User: What is the target?

Expert: It is a Zn-ribbon domain-containing OB-fold protein from Halobacteria, possibly just one domain of it.

User: Here are the target and my starting binder, a 117-residue nanobody.

Target: MSDTTKPDAPEPSNATQEYWKATTEDQLVLPYCLDCEDYFFYPRGYCPNCMSANIEYREASGEAELVSYTTVYRPPAPSLQERAPYINAIVRLEEGVQMMSNIEAESEEHLEVGMPVEVTFVETSGEYKLPYFEPAGGE

Nanobody: EVQLVESGGGLVQTGGSLRLSCTASGSLLVFQILGWYRQVPGTQYELVAGINLKDITRYEDSVKGRFTISRDNAKNTLYLQMNSLKPEDTGMYYCAGEYIGQIRESWGQGTQVTVSS

Backbone model:
């Protein structure tokens, strides 16, 4: 079953199960390399800096900064074309790692590189959610 | 999306050598970790040999000293040199890469390695 207004559900692997399970509870988790004492993003279980398997998952704040963005009008995948246009982005998490995601905003008109964004969990066609980002409230 | 295609598998006698190649349709530098995987029966794929952007490597214990991972970024090709092969090295070998900054990876279709006694 597909809801054409929702993103496709992720397909977790054994390596990514903790990441996706956390999304069902509106939590963003990141792998942490115990040898480098630093976070990294892709949750496959090896540190991309030192190749260590000494990894644990820790909850991230969900706070980030917008690094770059672009509006996608004609995505190559047919399943994404029904959701176009959407805003693809790179964000830098407070923990110091970058990830690619989407920005939940009406348009890129109000987006600026460097602005604060915060995680928002978007429903999918399945049980897992996608950690997208939205402008954080200015004060 | 970068596509990966393996080659170099085949039948070899115990003690022999093979060199696997994995040719990418684009730059290998989009991957933060590249690796060779084989399937352990009843489980998911496990890393046989991996290499990061700094050329730091990791090997499964059973292959250390016998296998060497390397890459040629100019040719967009990842290699696995397999020496002193044993029957327990028999299996389907897959090349895979983890994209920087995404929960996404590319996998090849695999190449068969068969080591006879």
């Amino acid at each position: 079953m597909s809801d054409t207004t929702k993103p496709d559900a992720p397909e977790p692997s054994n390596a990514t199960q903790e990441y996706w399970k956390a999304t069902t509870e509106d939590q963003l988790v990141l792998p942490y390399c115990l040898d480098c004492e630093d976070y990294f993003f892709y949750p496959r279980g090896y540190c991309p800096n030192c190749m260590s398997a000494n990894i644990e998952y820790r909850e991230a704040s969900g706070e980030a900064e917008l690094v770059s963005y672009t509006t996608v009008y004609r995505p190559p995948a047919p399943s994404l074309q029904e959701r176009a246009p959407y805003i693809n982005a790179i964000v830098r998490l407070e923990e110091g790692v970058q990830m690619m995601s989407n920005i939940e905003a009406e348009s890129e008109e109000h987006l600026e590189v460097g602005m604060p964004v915060e995680v928002t969990f978007v429903e999918t066609s399945g049980e897992y959610k996608l950690p997208y980002f939205e402008p954080a409230g200015g004060e | 999306e970068v596509q990966l295609v393996e080659s170099g598998g085949g039948l070899v006698q115990t003690g022999g050598s093979l060199r696997l190649s994995c040719t990418a349709s684009g730059s290998l530098l989009v991957f933060q970790i590249l690796g060779w995987y084989r399937q352990v029966p009843g489980t998911q794929y496990e890393l046989v040999a991996g290499i990061n952007l700094k050329d730091i490597t990791r090997y499964e214990d059973s292959v250390k000293g016998r296998f060497t991972i390397s890459r040629d970024n100019a040719k967009n090709t990842l290699y696995l040199q397999m020496n002193s092969l044993k029957p327990e090295d028999t299996g389907m070998y897959y090349c895979a890469g983890e994209y920087i900054g995404q929960i996404r990876e590319s996998w090849g279709q695999g190449t068969q390695v068969t080591v006879s006694s």

Where do they meet?

Expert: The site centers on target loop residues F41 to A53, including the positively charged R44. Helical residues such as Y19 and W20 and strand residues I90, Q98, M99 and M100 adjoin them. Numbering is sequential along each chain, without an antibody scheme. All structures and binding outcomes here are computational estimates, not measurements.

User: Binder I33, in CDR1, rests against target Y46, P48 and M51. Does I33→Y weaken or strengthen the association?

Expert: It is predicted to weaken it greatly. No reliable binding arrangement emerges, perhaps because tyrosine's ring is too large for the space isoleucine fills. The starting design remains the parent sequence, the best so far, on which each new design is built.

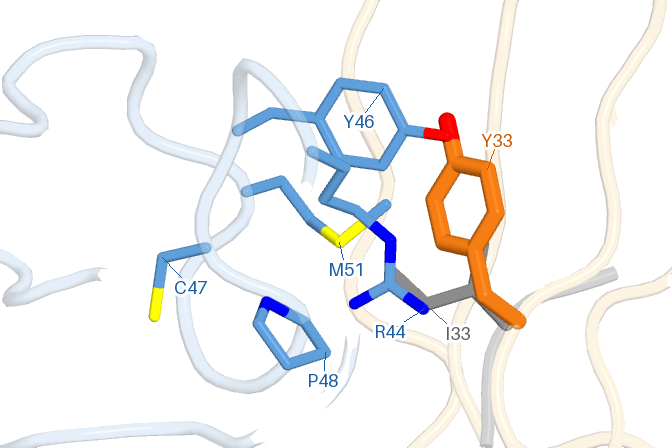
I33→Y near target Y46, P48 and M51, with the old side chain gray, the new one orange and target residues blue. Only one of the repeated predictions is pictured each time, with dashes for its possible hydrogen bonds; some don't hold up in repeat predictions, and the text doesn't count them.

User: In CDR3, binder Q102 touches target M100. Is Q102→N an upgrade?

Expert: No, more of a predicted sidegrade, so it is not kept. The shorter amide only grazes target Y42 and R44, and binder G101 loses its backbone hydrogen bond with target M100. The contacts don't explain why this costs so little.

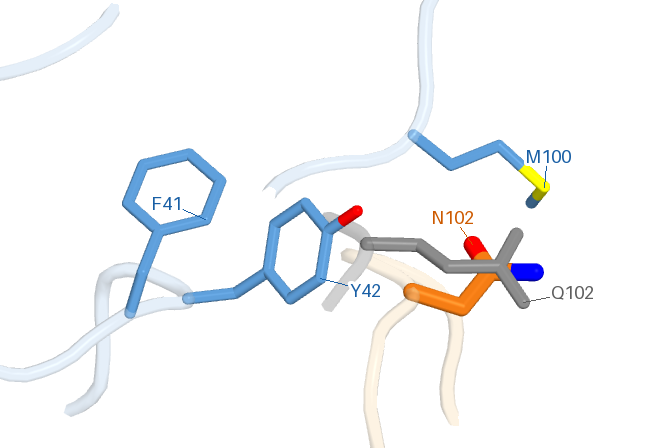
Q102→N beside target F41, Y42 and M100.

User: In CDR2, binder I51 grazes target M51, K54 hydrogen-bonds to target N49, and I56 lies against target C50 and M51. Before I order I51→V/K54→E/I56→A, does it hurt binding?

Expert: Yes, predicted binding suffers, and the parent sequence stands. Binder V51 still grazes target M51, but E54 has no stable partner and A56 only brushes target N49 and M51. The lost hydrogen bond and packing may both matter, though no edit is isolated.

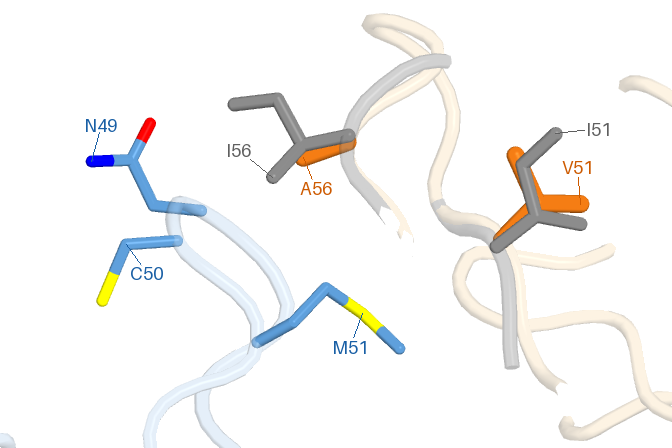
I56→A and I51→V near target N49, C50 and M51.

User: Binder E98, in CDR3, contacts target Y42 and forms a salt bridge with target R44. Is E98→R predicted to bind more strongly?

Expert: No, it appears to bind far more weakly and is dropped. It finds no dependable placement, probably because a long positive side chain now faces the positive target R44.

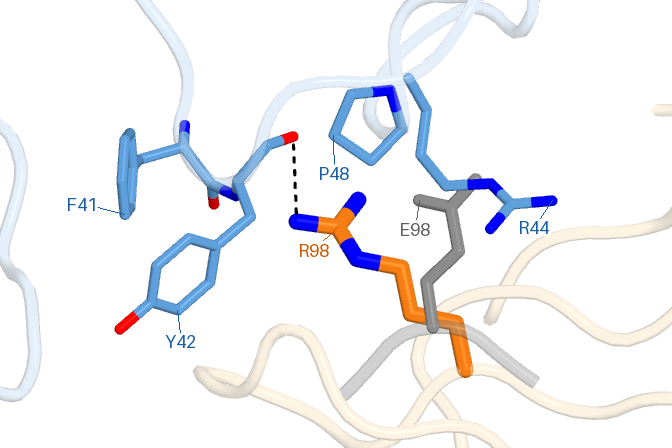
E98→R beside target Y42 and R44.

User: Binder N52, in CDR2, hydrogen-bonds to the backbone of target P48 and N49 and touches target P48 and M51. Binder T57 skims target M51, and E98 pairs with target R44. What's the effect of N52→F/T57→R/E98→Y?

Expert: Negative, and heavily so in the prediction. No convincing complex forms, and nothing is kept. Trading two polar partners for bulky rings is a plausible cause.

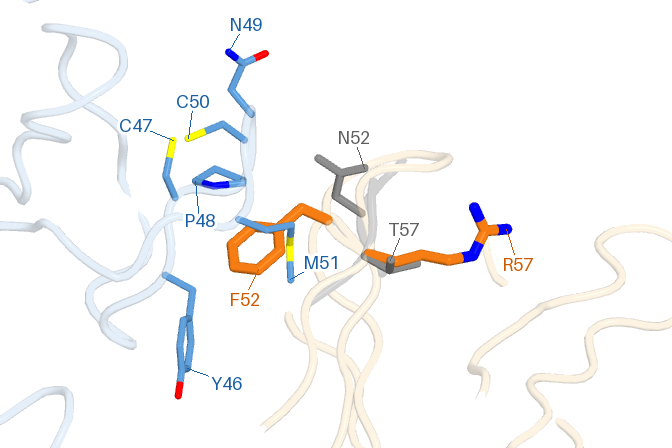
N52→F and T57→R, overlaid on the parent's pose, near target P48, N49 and M51.

User: Binder R58, in CDR2, lies against target Y46, M51 and A53 and hydrogen-bonds to that methionine's backbone. In CDR3, E98 holds its salt bridge and R104 brushes target Y42. Does R58→F/E98→Y/R104→M weaken or strengthen the association?

Expert: It sharply weakens the modelled association, so the parent sequence stays. With no trustworthy arrangement to inspect, I can only infer that losing the hydrogen bond and salt bridge contributes.

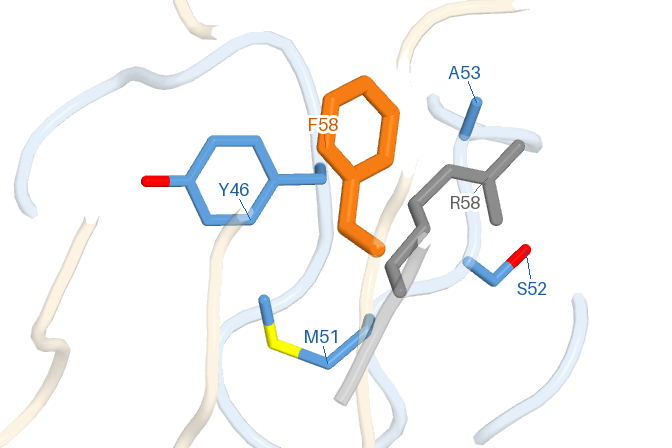
R58→F beside target Y46, M51 and A53.

User: Binder G50, in CDR2, hardly reaches target M51. Binder E98 and E105, in CDR3, each contact target Y42 and pair with target R44. Is G50→L/E98→A/E105→D an upgrade?

Expert: No, it computes as a sidegrade and is not adopted. Binder L50 gains packing against target Y46 and M51, A98 touches target Y42, and D105 keeps a hydrogen bond to that tyrosine and the salt bridge. The new packing may offset the lost bridge at 98 and contacts lost by binder I33, K54 and I56.

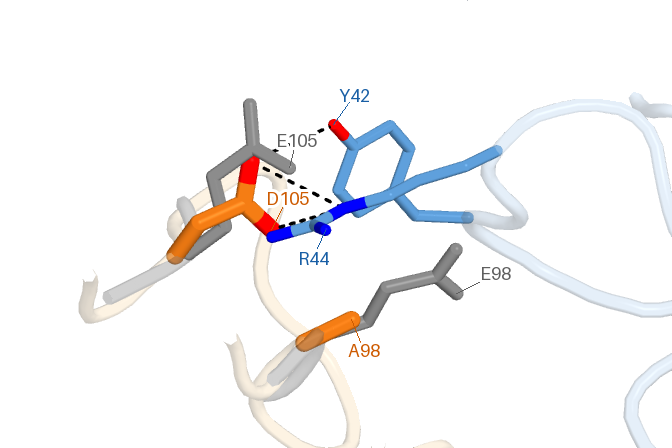
E105→D and E98→A beside target Y42 and R44.

User: Binder G50 and I51 only skim target M51, as binder R104 does target Y42. Before G50→W/I51→F/R104→Y goes on the order sheet, does it hurt binding?

Expert: Yes, binding is expected to suffer badly, so it is discarded. The nanobody has no reliable placement. Position 50 may have room for leucine but not tryptophan, although either of the other rings could be responsible.

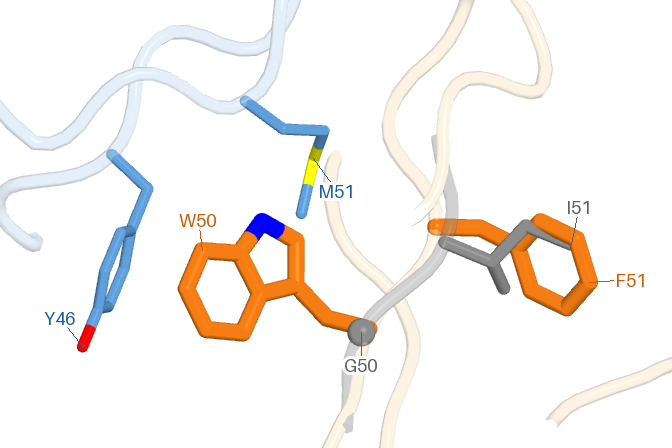
G50→W and I51→F, overlaid on the parent's pose, near target Y46 and M51.

User: Binder G101, in CDR3, makes a backbone-to-backbone hydrogen bond with target M100. Is G101→F predicted to bind more strongly?

Expert: Yes, it appears to, and this design becomes the parent sequence. The hydrogen bond survives, while the ring settles against target I90, Q98 and M99. It likely helps by covering strand surface that glycine, with no side chain, leaves bare.

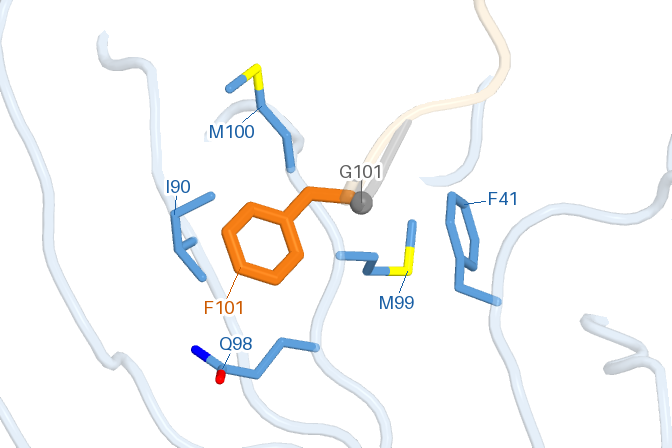
G101→F beside target I90, Q98, M99 and M100.

User: Binder F101 now covers that patch, I103 nestles among target Y19, W20, F41, Y42 and P43, and E105 bonds with target Y42 and R44. What's the effect of F101→V/I103→V/E105→I?

Expert: Negative, by prediction, so none carries forward. The nanobody shifts: V101 just grazes target M100, V103 retains only target F41 and Y42, and I105 makes no lasting contact. Smaller hydrophobic side chains and a missing charge probably share the blame.

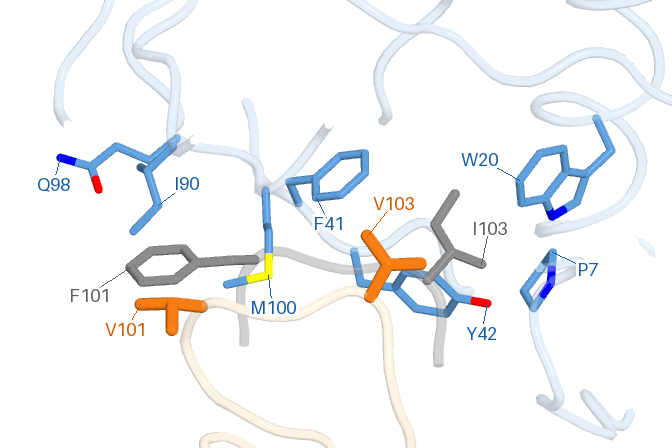
I103→V and F101→V near target W20, F41, Y42 and M100.

User: Binder I33 touches target Y46, P48 and M51, I56 touches target C50 and M51, and I103 occupies that aromatic cluster. Does I33→F/I56→L/I103→R weaken or strengthen the association?

Expert: It weakens the computed association severely and is set aside. No credible complex emerges. A ring at 33 may crowd the target loop, and arginine at 103 would bring charge into a largely nonpolar site, but their effects can't be separated.

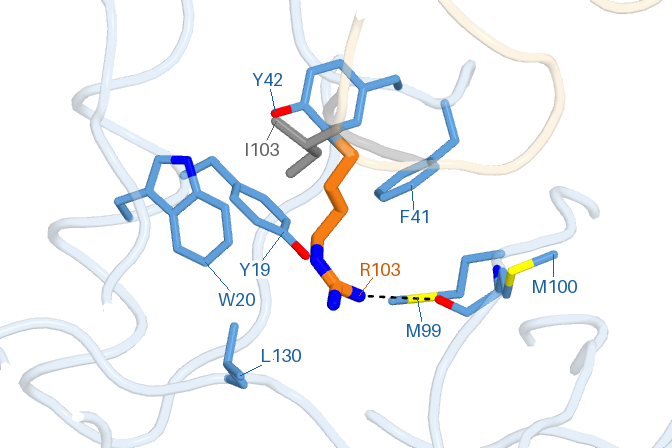
I103→R among target Y19, W20, F41 and Y42.

User: Binder I56 meets target C50 and M51, E98 meets target Y42 and R44, and F101 meets target I90, Q98 and M99. Is I56→V/E98→D/F101→Y an upgrade?

Expert: Yes, a predicted upgrade, and all three edits enter the parent sequence. Each keeps its contacts, including the salt bridge, while binder E105 stops packing against target Y42. These conservative changes may refine the fit, but the contacts don't reveal which helps.

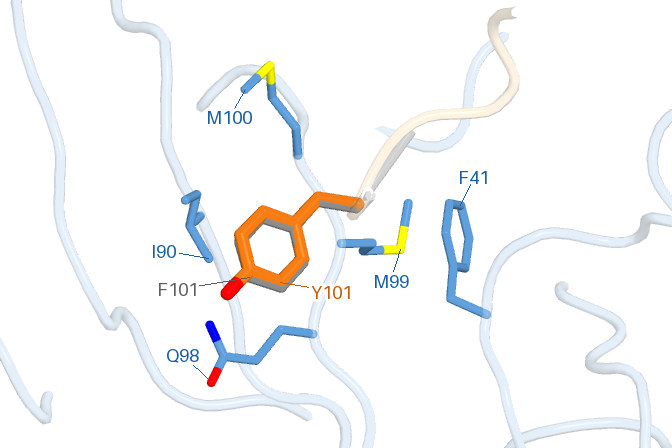
F101→Y beside target I90, Q98, M99 and M100.

User: Binder D98 now touches target Y42 and pairs with target R44. Before I order D98→L, does it hurt binding?

Expert: Yes, modelled binding suffers, so aspartate stays. Leucine still touches both residues, and binder Q32 gains a hydrogen bond to the backbone of target F41, but the salt bridge is gone. That suggests the charge contributes beyond simple packing.

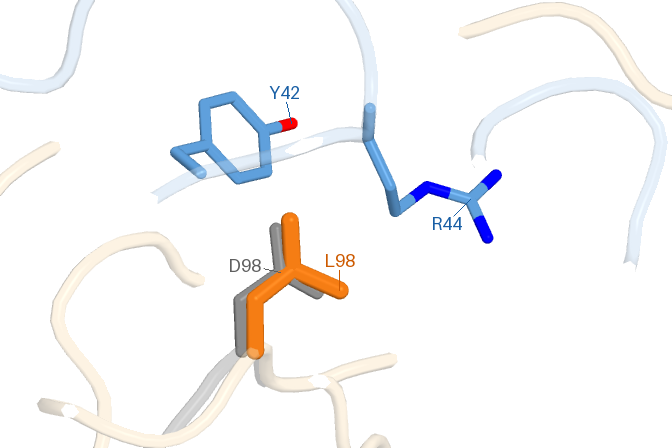
D98→L beside target Y42 and R44.

User: Starting from that same salt-bridged aspartate, is D98→Y predicted to bind more strongly?

Expert: No, it appears to bind much more weakly and is not kept. Tyrosine touches target Y42 but not R44, and binder I103 loses its own contact with target Y42. Bulk seems to compound the loss of charge, which fits both earlier designs containing E98→Y.

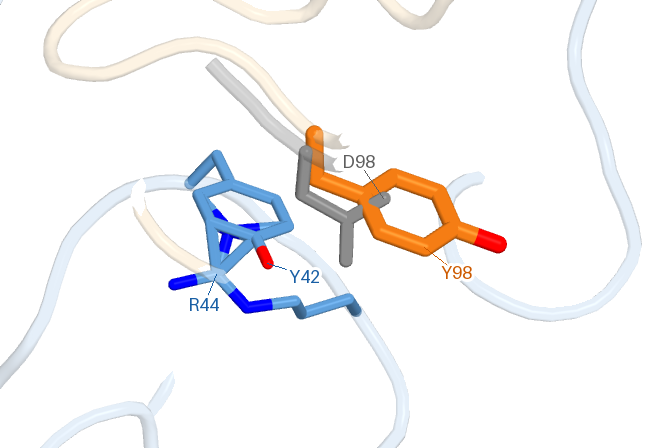
D98→Y beside target Y42 and R44.

User: Binder N52 hydrogen-bonds to the backbone of target P48 and N49 and touches target M51. What does N52→T do to binding?

Expert: Positive, as predicted, and threonine joins the parent sequence. It lies against target P48 and M51 without those hydrogen bonds. Its small, branched shape and methyl group may suit these nonpolar neighbors better than an amide does.

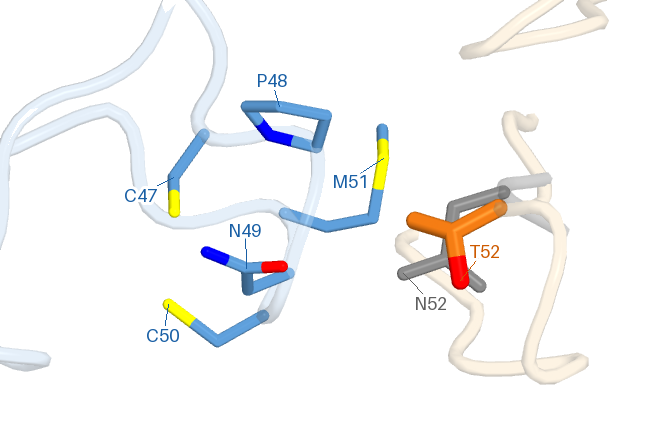
N52→T near target P48, N49 and M51.

User: Binder L34, in CDR1, has no consistent target contact. Does L34→M weaken or strengthen the association?

Expert: It is expected to do neither, so leucine stays. Methionine makes no consistent contact either, presumably because this position faces away from the interface.

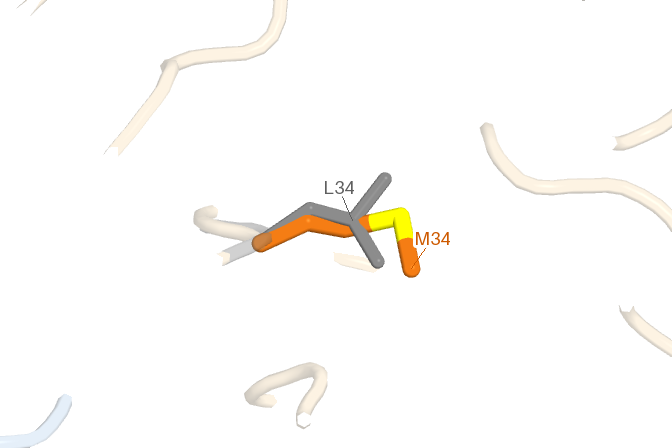
L34→M, with no target residue close enough to draw.

User: Binder V56 rests against target C50. Is V56→A an upgrade?

Expert: No, a predicted sidegrade, and valine is retained. Alanine still reaches target C50, and binder K54 regains its hydrogen bond to target N49. Size seems to matter little here, so alanine alone may not explain the earlier I51→V/K54→E/I56→A result.

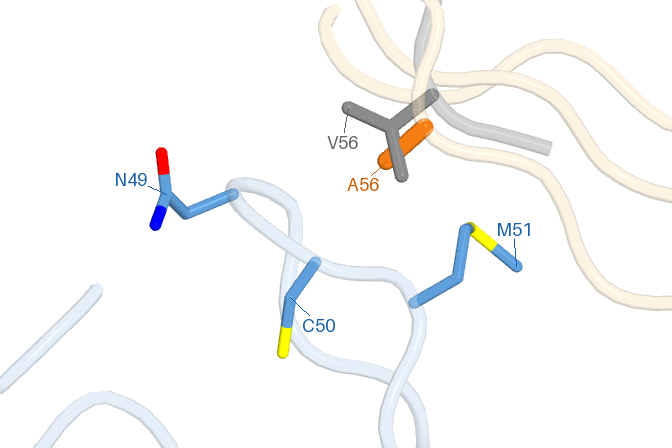
V56→A near target N49, C50 and M51.

User: Which design is best overall?

Expert: The one carrying N52→T/I56→V/E98→D/G101→Y. Its predicted binding is far better than the starting design's, and its interface is confidently modelled.

Final sequence: EVQLVESGGGLVQTGGSLRLSCTASGSLLVFQILGWYRQVPGTQYELVAGITLKDVTRYEDSVKGRFTISRDNAKNTLYLQMNSLKPEDTGMYYCAGDYIYQIRESWGQGTQVTVSS

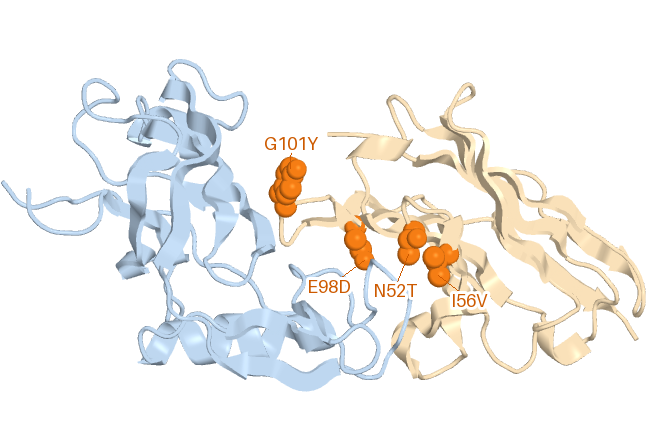
The whole final complex, with the target pale blue, the binder pale orange and side chains that differ from the start as orange spheres.

User: What does this target want from a binder?

Expert: The predictions favor an aromatic ring at binder 101, covering target I90, Q98 and M99 while the backbone bonds to target M100. In the final model, that tyrosine also hydrogen-bonds to target Q98. They favor acidic side chains at binder 98 and 105 around target R44, which framework residues Y37 and W107 also contact, and isoleucine at 103 in the target's aromatic cluster, although 103 and 105 change only alongside other positions.

Along target Y46, P48 and M51, the favored design offers compact binder I33 and T52, with R58 adding a hydrogen bond to the target backbone. Binder 56 accepts valine or alanine. The predictions argue against rings at binder 33, against arginine, tyrosine or leucine at 98, and, less certainly, against large aromatics at 50 to 52 or a charge at 103.